# Shaping a minibinder against a Nocardia Knr4/Smi1-like protein

The surface covered by this 77-residue binder combines the target's C-terminal helical region with neighboring strands and loops, and mixes aromatic, methionine and charged side chains. The target is a Knr4/Smi1-like domain-containing protein from Nocardia, possibly a single domain of it.

Target sequence: MSFVADLVADLRRKGLTGPAQVKGCTAEEINALMEAQGVTSLPESYREFLECMGKDPYWLSQMGEWDYDWLLESKSLAREVVVEDYAGDFDGLEDIFVFQTHQGYMFYFFRGENLKDPDPRFYIFDGSRPIRLSDSTFNRWLSGLARYLPTELEMRNRNR

Starting binder: RRRRRIKFDEDEFYDYARDAFDVVKPRVPNLSPSDKIELVLAFMERVRNILELFKLSDEYKEKFEKIIEEARELLNQ

Modelled complex:
């Protein structure tokens, strides 16, 4: 069983998937996403994320857009951020895969060798130079989100 | 469809982190040692992710680091 599948099974056992339930992508949906973003490979860890929860990962992140339907357009939005908002040049970034955006001011992505790495660190574009690289791999970062989820849900209940 | 126009506001992220700590801190005295470690480490990792992933001013980086240190001290109780 994969790391992400084990993570999701643990969340379900703990009752942390809510009434909306996490929902994964089909192979056809993953292929459509790769085509929409113009890549031919994805990190093993990220593909497992898509398979297990990519259609509805909502419960793990409240501050970013990273679900399948959004990601079909996310590279176009990233281009707008770089070019229009930061007056930058997207030529070195045409081969990236954007996996999360944050309301049009920053985004996370994989590029080049990362796309073939089983569990890469990822890049963060926020207008800073040089473009930053995460400290954590995708799986480690995802695991941290899962461990924090009980606290996030409690905050939501108190701030209703 | 439409571009976002909401500006990044580090003060809102700080309020979020401080509110989260207010949820975590009062629970710690009533937890087993292992549950305390799990809760506090998960919180600290969340705050470190904010520090890592968002472009914060030096002033706010220091504020977030102080939250992490306050949380770390809960593990020593």
């Amino acid at each position: 069983m994969s790391f992400v599948a084990d993570l999701v099974a643990d969340l379900r056992r703990k009752g942390l998937t809510g009434p909306a339930q996490v929902k994964g992508c089909t192979a056809e949906e993953i292929n459509a996403l790769m085509e929409a973003q113009g890549v031919t490979s994805l990190p093993e860890s990220y593909r497992e994320f898509l398979e297990c929860m990519g259609k509805d990962p909502y419960w793990l992140s409240q501050m970013g857009e990273w679900d399948y339907d959004w990601l079909l357009e996310s590279k176009s939005l990233a281009r707008e951020v770089v070019v229009e908002d930061y007056a930058g040049d997207f030529d070195g970034l045409e081969d990236i895969f954007v996996f999360q955006t944050h309301q049009g001011y920053m985004f996370y992505f994989f590029r080049g060798e990362n796309l073939k790495d089983p569990d890469p660190r990822f890049y963060i574009f926020d207008g800073s130079r040089p473009i930053r690289l995460s400290d954590s791999t995708f799986n480690r970062w995802l695991s941290g989100l899962a461990r924090y989820l009980p606290t996030e849900l409690e905050m939501r209940n108190r701030n209703r | 469809r439409r571009r976002r126009r909401i500006k990044f506001d580090e003060d809102e992220f700080y309020d979020y982190a401080r509110d989260a700590f207010d949820v975590v801190k009062p629970r710690v005295p009533n937890l087993s040692p292992s549950d305390k470690i799990e809760l506090v480490l998960a919180f600290m990792e969340r705050v470190r992710n904010i520090l890592e992933l968002f472009k914060l001013s030096d002033e706010y980086k220091e504020k977030f680091e102080k939250i992490i240190e306050e949380a770390r001290e809960l593990l020593n109780q």

Every structure here, and every gain or loss, came from computation rather than measurement. Replacements are all in the binder, and each variant was compared with the incumbent, the best design up to then.

## The binder's two helices and N-terminal tail

R27A, in the first helix, was expected to hurt. Neither it nor the starting design could be placed reliably on the target, so no contact explained the cost of removing this long, positive side chain.

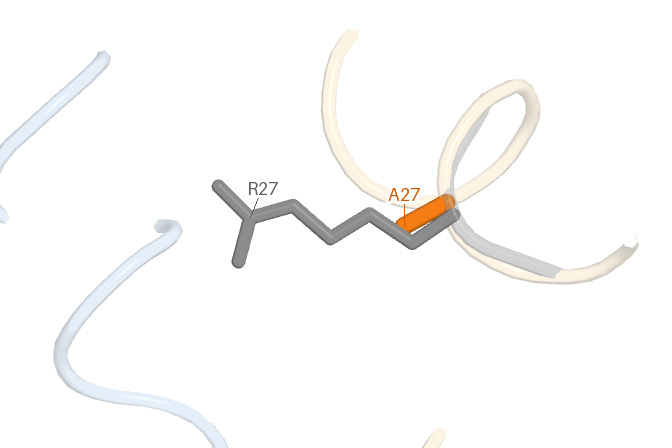
R27A with the old binder laid onto the new pose, the old side chain gray and the new one orange; target residues, blue in the close-ups, are too distant to appear here. Only one of the repeated predictions is pictured each time, with dashes for its possible hydrogen bonds; the text counts only contacts that most of the models share.

In the second helix, R46Y/E52D/L53I was also expected to hurt. It exchanged a charge for a ring, shortened an acid and moved a hydrophobic branch toward the backbone. The pose stayed uncertain, and the effects could not be separated.

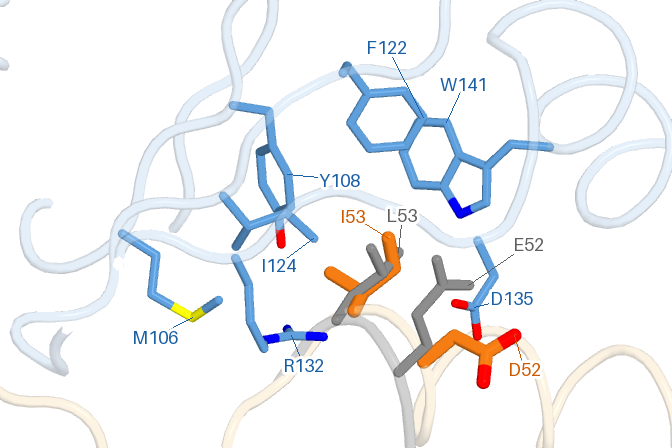
L53I and E52D with target Y108, F122, I124, R132 and D135.

For R3I/F43H, the expectation was again harm. The tail became more hydrophobic and the second helix more polar, with no dependable interface to interpret.

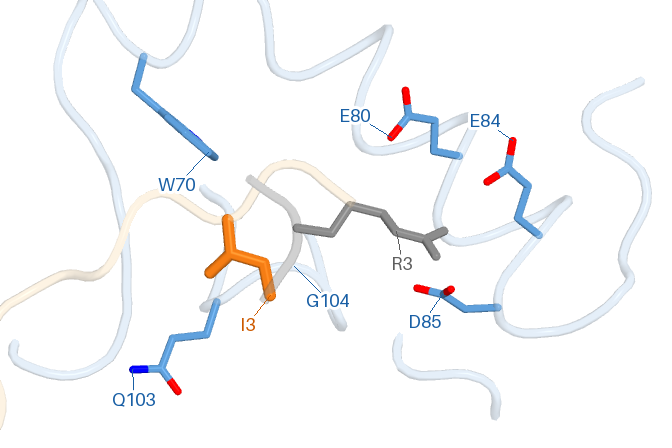
R3I with target W70, E80, E84 and D85.

A42D/E45H was expected to hurt as well. It effectively moved a negative charge one turn along the second helix, and the binding mode remained unresolved.

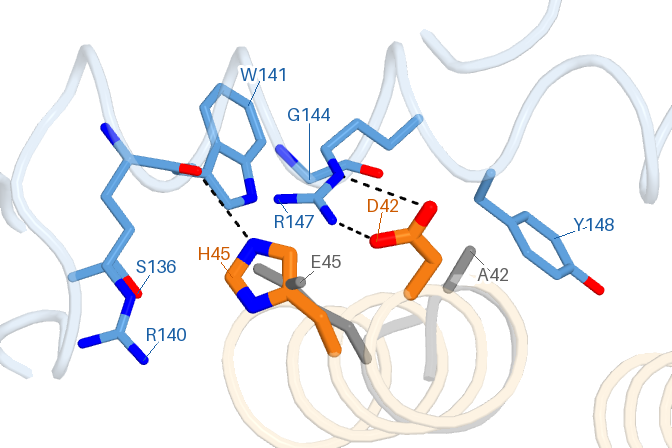
E45H and A42D with target R140, W141, R147 and Y148.

L53K alone came out as likely to hurt. A charged amine is a poor substitute wherever leucine is buried, but without a trustworthy pose that explanation was only a guess.

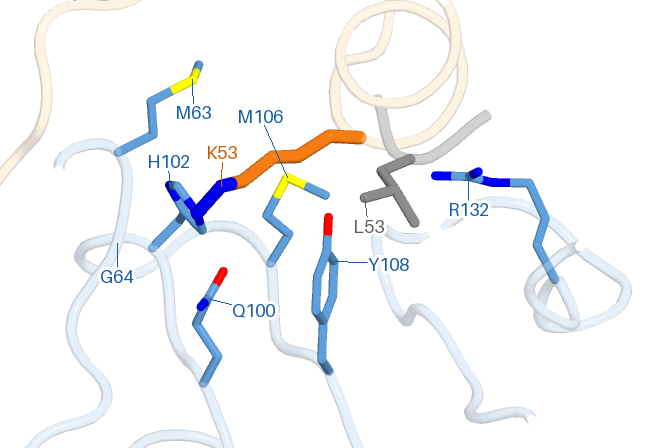
L53K with target H102, M106, Y108 and R132.

A20I, which added branched bulk to the first helix, was expected to hurt too. Its contacts were equally uncertain, and the starting design remained the incumbent.

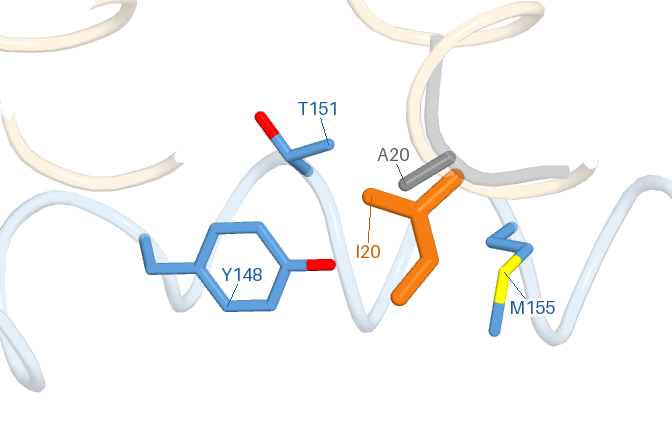
A20I with target Y148, T151 and M155.

## The target's C-terminal helices and the patch around Y105

K7G/D19E/P26D was expected to help greatly, and all three replacements were carried forward. The new incumbent had a well-defined pose. Binder E19 lay against target M155 and hydrogen-bonded to N159, while binder D26 rested on target R158 and formed a salt bridge with it. G7, in the tail, only grazed target Y105. Glutamate's extra reach and an acid opposite arginine both made chemical sense, and removing proline may have relaxed the helix, but no replacement could be credited alone.

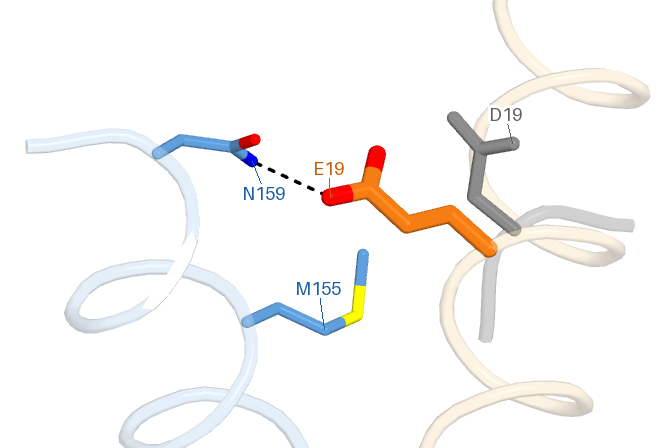
D19E with target M155 and N159.

E45Q/R46F was expected to hurt badly. Binder E45 had been loosely near target R140 and R147, and R46 had leaned on target Y148. Afterward the complex could no longer be placed reliably. Neutralizing an acid near arginines may have contributed, as may losing the flexible, positive side chain beside the tyrosine ring.

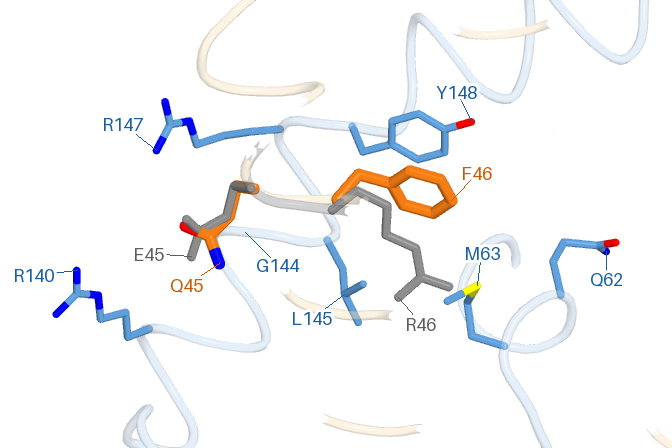
R46F and E45Q with target R140, L145, R147 and Y148.

Though chemically conservative, F8V/R27K was expected to hurt severely. Binder F8 had rested against target Y105, and R27 had brushed target P150 and E154. The variant had no dependable pose. Valine offers much less surface than phenylalanine, a plausible cause, although the lysine might have mattered too.

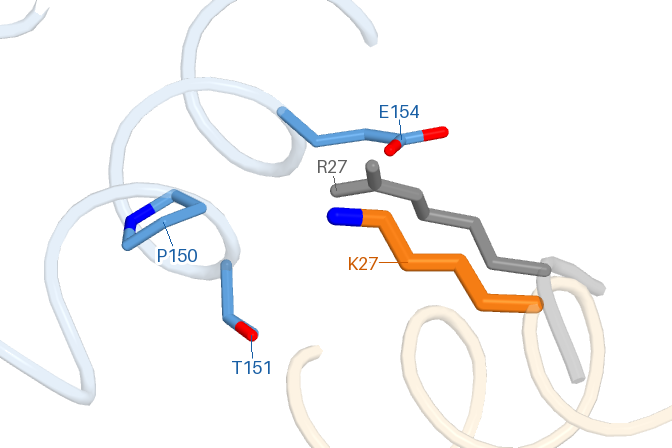
R27K with target P150, T151 and E154.

With G7H/R46Y, the expected harm was again large. Binder G7 had skimmed target Y105 and R46 had lain along Y148, but the new placement was uncertain. Histidine could have restricted the tail, or tyrosine could have fitted poorly where arginine had been.

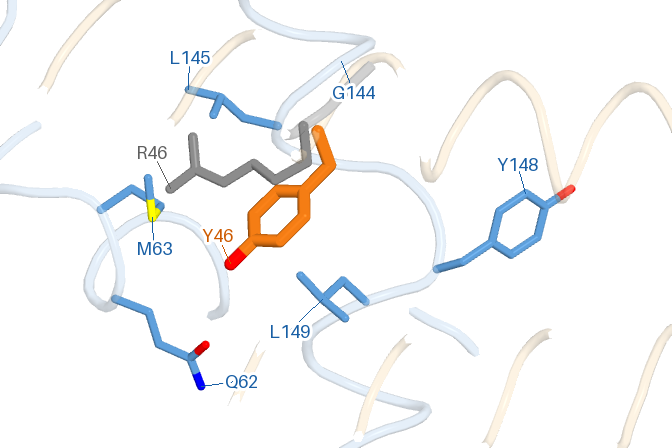
R46Y with target M63, L145, Y148 and L149.

I6V/E19D/D26K was expected to hurt a great deal, and the binder shifted. The shorter D19 kept target M155 but lost the hydrogen bond to N159. K26 made no lasting contact where aspartate had paired with target R158, consistent with an unfavorable charge reversal, and V6 lost a faint touch on target Q103.

Binder Y16 and A20 also came off target Y148, and V23 came off M155. New salt bridges, from binder R3 to target E65 and binder R27 to target E154, evidently did not compensate, nor did closer contact between binder F43 and Y148.

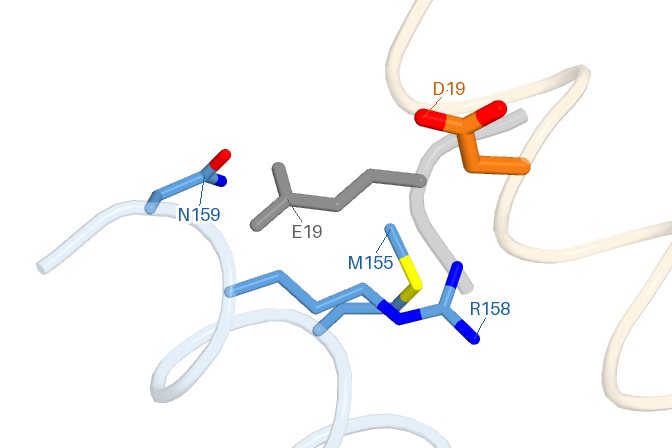
E19D with target M155, R158 and N159.

R5Q/G7E/R46K was likewise expected to hurt heavily. Binder positions 5 and 7 lost their light contact with target Y105. Lysine at 46 still reached target Y148, but binder Y16 and A20 no longer sat against that ring, and Y16 lost its hydrogen bond to it. Keeping a positive charge at 46 was not enough to hold these surrounding contacts.

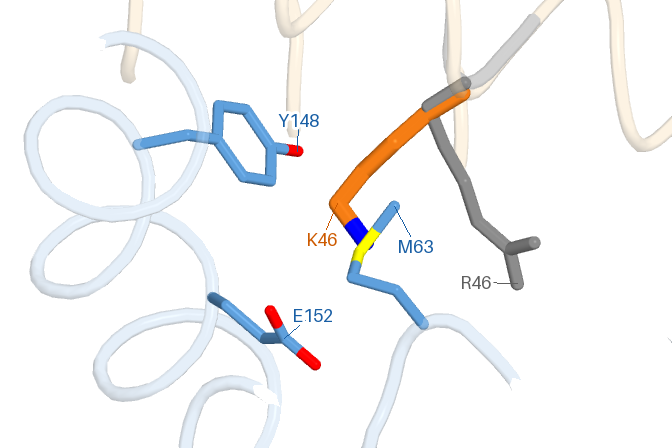
R46K with target M63, Y148 and E152, the old binder laid onto the new pose.

For R27E/F43L, the forecast was that it would hurt considerably. Binder position 27 now put an acid close to target E154, suggesting repulsion. L43 grazed target Y148 much as phenylalanine had, while the distant binder L53 lost contact with target F122. The charge reversal was the more obvious suspect, though it was not isolated.

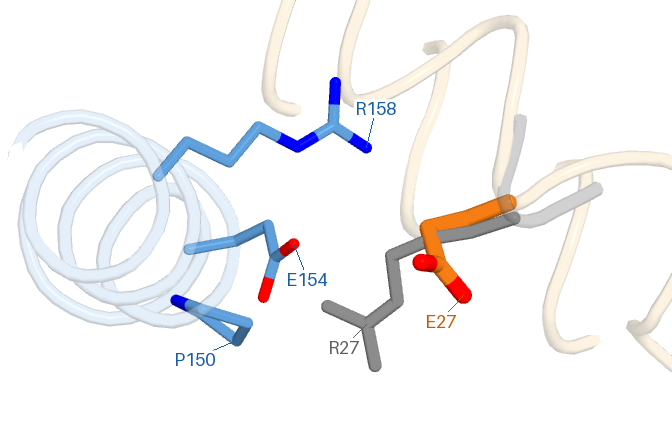
R27E with target P150, E154 and R158.

## The strands around H102 and the Y148 surface

F54Y, in the loop after the second helix, was expected to help and joined the incumbent. Phenylalanine had nestled against target H102 and M106. Tyrosine kept M106, reached Y105 and hydrogen-bonded to H102. This site appeared to suit a ring with a polar tip, and as a lone replacement F54Y earned the credit. The gain came despite the loss of binder E19's bond to target N159, A20's contact with Y148 and D26's close packing with R158.

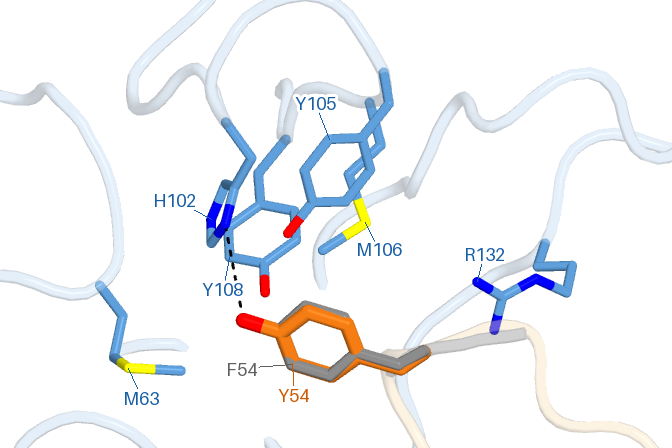
F54Y with target H102, Y105, M106 and Y108.

A20G/K55P was expected to help, and both replacements were kept. Binder A20 had pressed against target M155, whereas glycine only skimmed Y148, T151 and M155. Proline at 55 lightly met target M106 and D126, replacing lysine's firmer contact with D126.

The gains appeared elsewhere: binder Y16 settled against target M63 and E152, and binder R5 against D85, although E19 left M155. Removing the methyl may have let the helix seat differently, which would fit the earlier harm from bulky A20I. Proline may equally have steadied its loop.

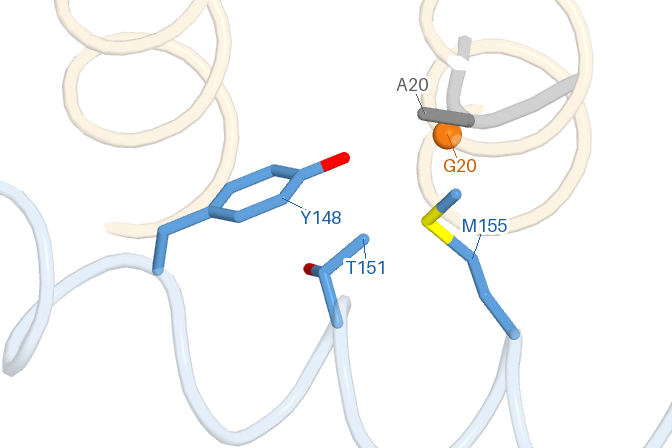
A20G with target Y148, T151 and M155.

## The rim around R140, R147 and D135

R3D/A42F/E45Y was expected to hurt sharply, and its pose became unreliable. In the incumbent, binder R3 had lain on target L77, A42 had fitted against R147, and E45 had formed a salt bridge with R140. The variant reversed a tail charge, put a ring where a methyl had fitted and removed the bridging acid. Any of these could have been responsible.

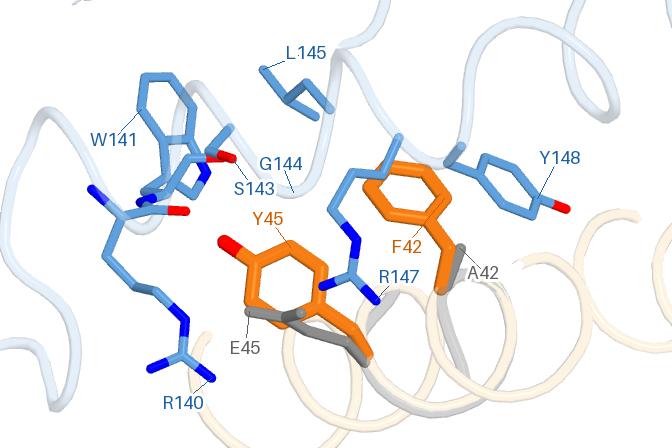
A42F and E45Y with target R140, W141, R147 and Y148, the variant laid onto the earlier design's pose.

R1Q/R46F/E52S was expected to hurt and was not kept. Binder Q1 only brushed target W70, where arginine had made fuller contact. F46 kept target Y148 and traded L145 for M63, while binder F13 and Y16 lost M63, perhaps displaced by the new ring. Binder R5 also left target D85.

S52 retained the backbone hydrogen bond to target R132 and bonded to D135 without glutamate's like-charge problem, but gave up packing against S134 and D135. Binder N49 and L53 gained target W141, and P55 sat more firmly on D126, yet these additions did not rescue the variant.

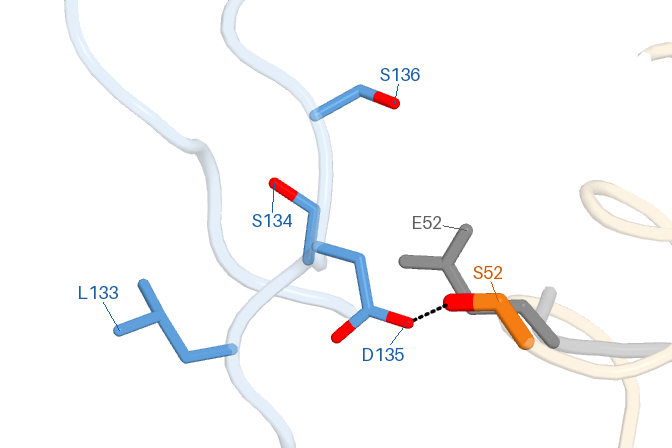
E52S with target L133, S134, D135 and S136.

## What the target wants from a binder

The best design carried K7G/D19E/A20G/P26D/F54Y/K55P. It was predicted to be far better than the start, with a confidently modelled interface.

Final binder: RRRRRIGFDEDEFYDYAREGFDVVKDRVPNLSPSDKIELVLAFMERVRNILELYPLSDEYKEKFEKIIEEARELLNQ

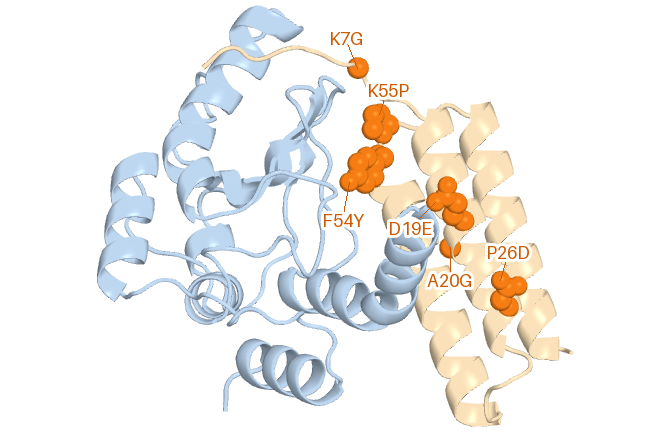
The final complex, with the target pale blue, the binder pale orange and side chains that differ from the start as orange spheres.

The predictions favored a nonpolar core of contacts. Binder Y16 lay among target M63, Y148, E152 and M155 and hydrogen-bonded to E152, with binder F13 also on M63 and V23 against the helix bearing M155. Binder F43 and R46 covered target Y148, and F8 covered Y105. On the strands, binder L53 met target Y108, F122 and I124, while the backbone at 52 and 53 bonded to R132. The clearest single preference was tyrosine at 54, hydrogen-bonding to target H102.

Around that core, they favored complementary charges: binder acids at 26, 38 and 45 facing target R158, R147 and R140, and binder R27 facing target E154. Glutamate at 19 reached target N159 in the final model, and the arginine-rich tail lay along target W70, L77 and D85.

The predictions argued against bulk at binder position 20, lysine at 53 and alanine at 27. With less certainty, because the replacements came in groups, they also disfavored charge reversals at 26 or 27, larger residues at 7 or 42, a smaller one at 8, loss of the acid at 45, and any tested substitute for R46.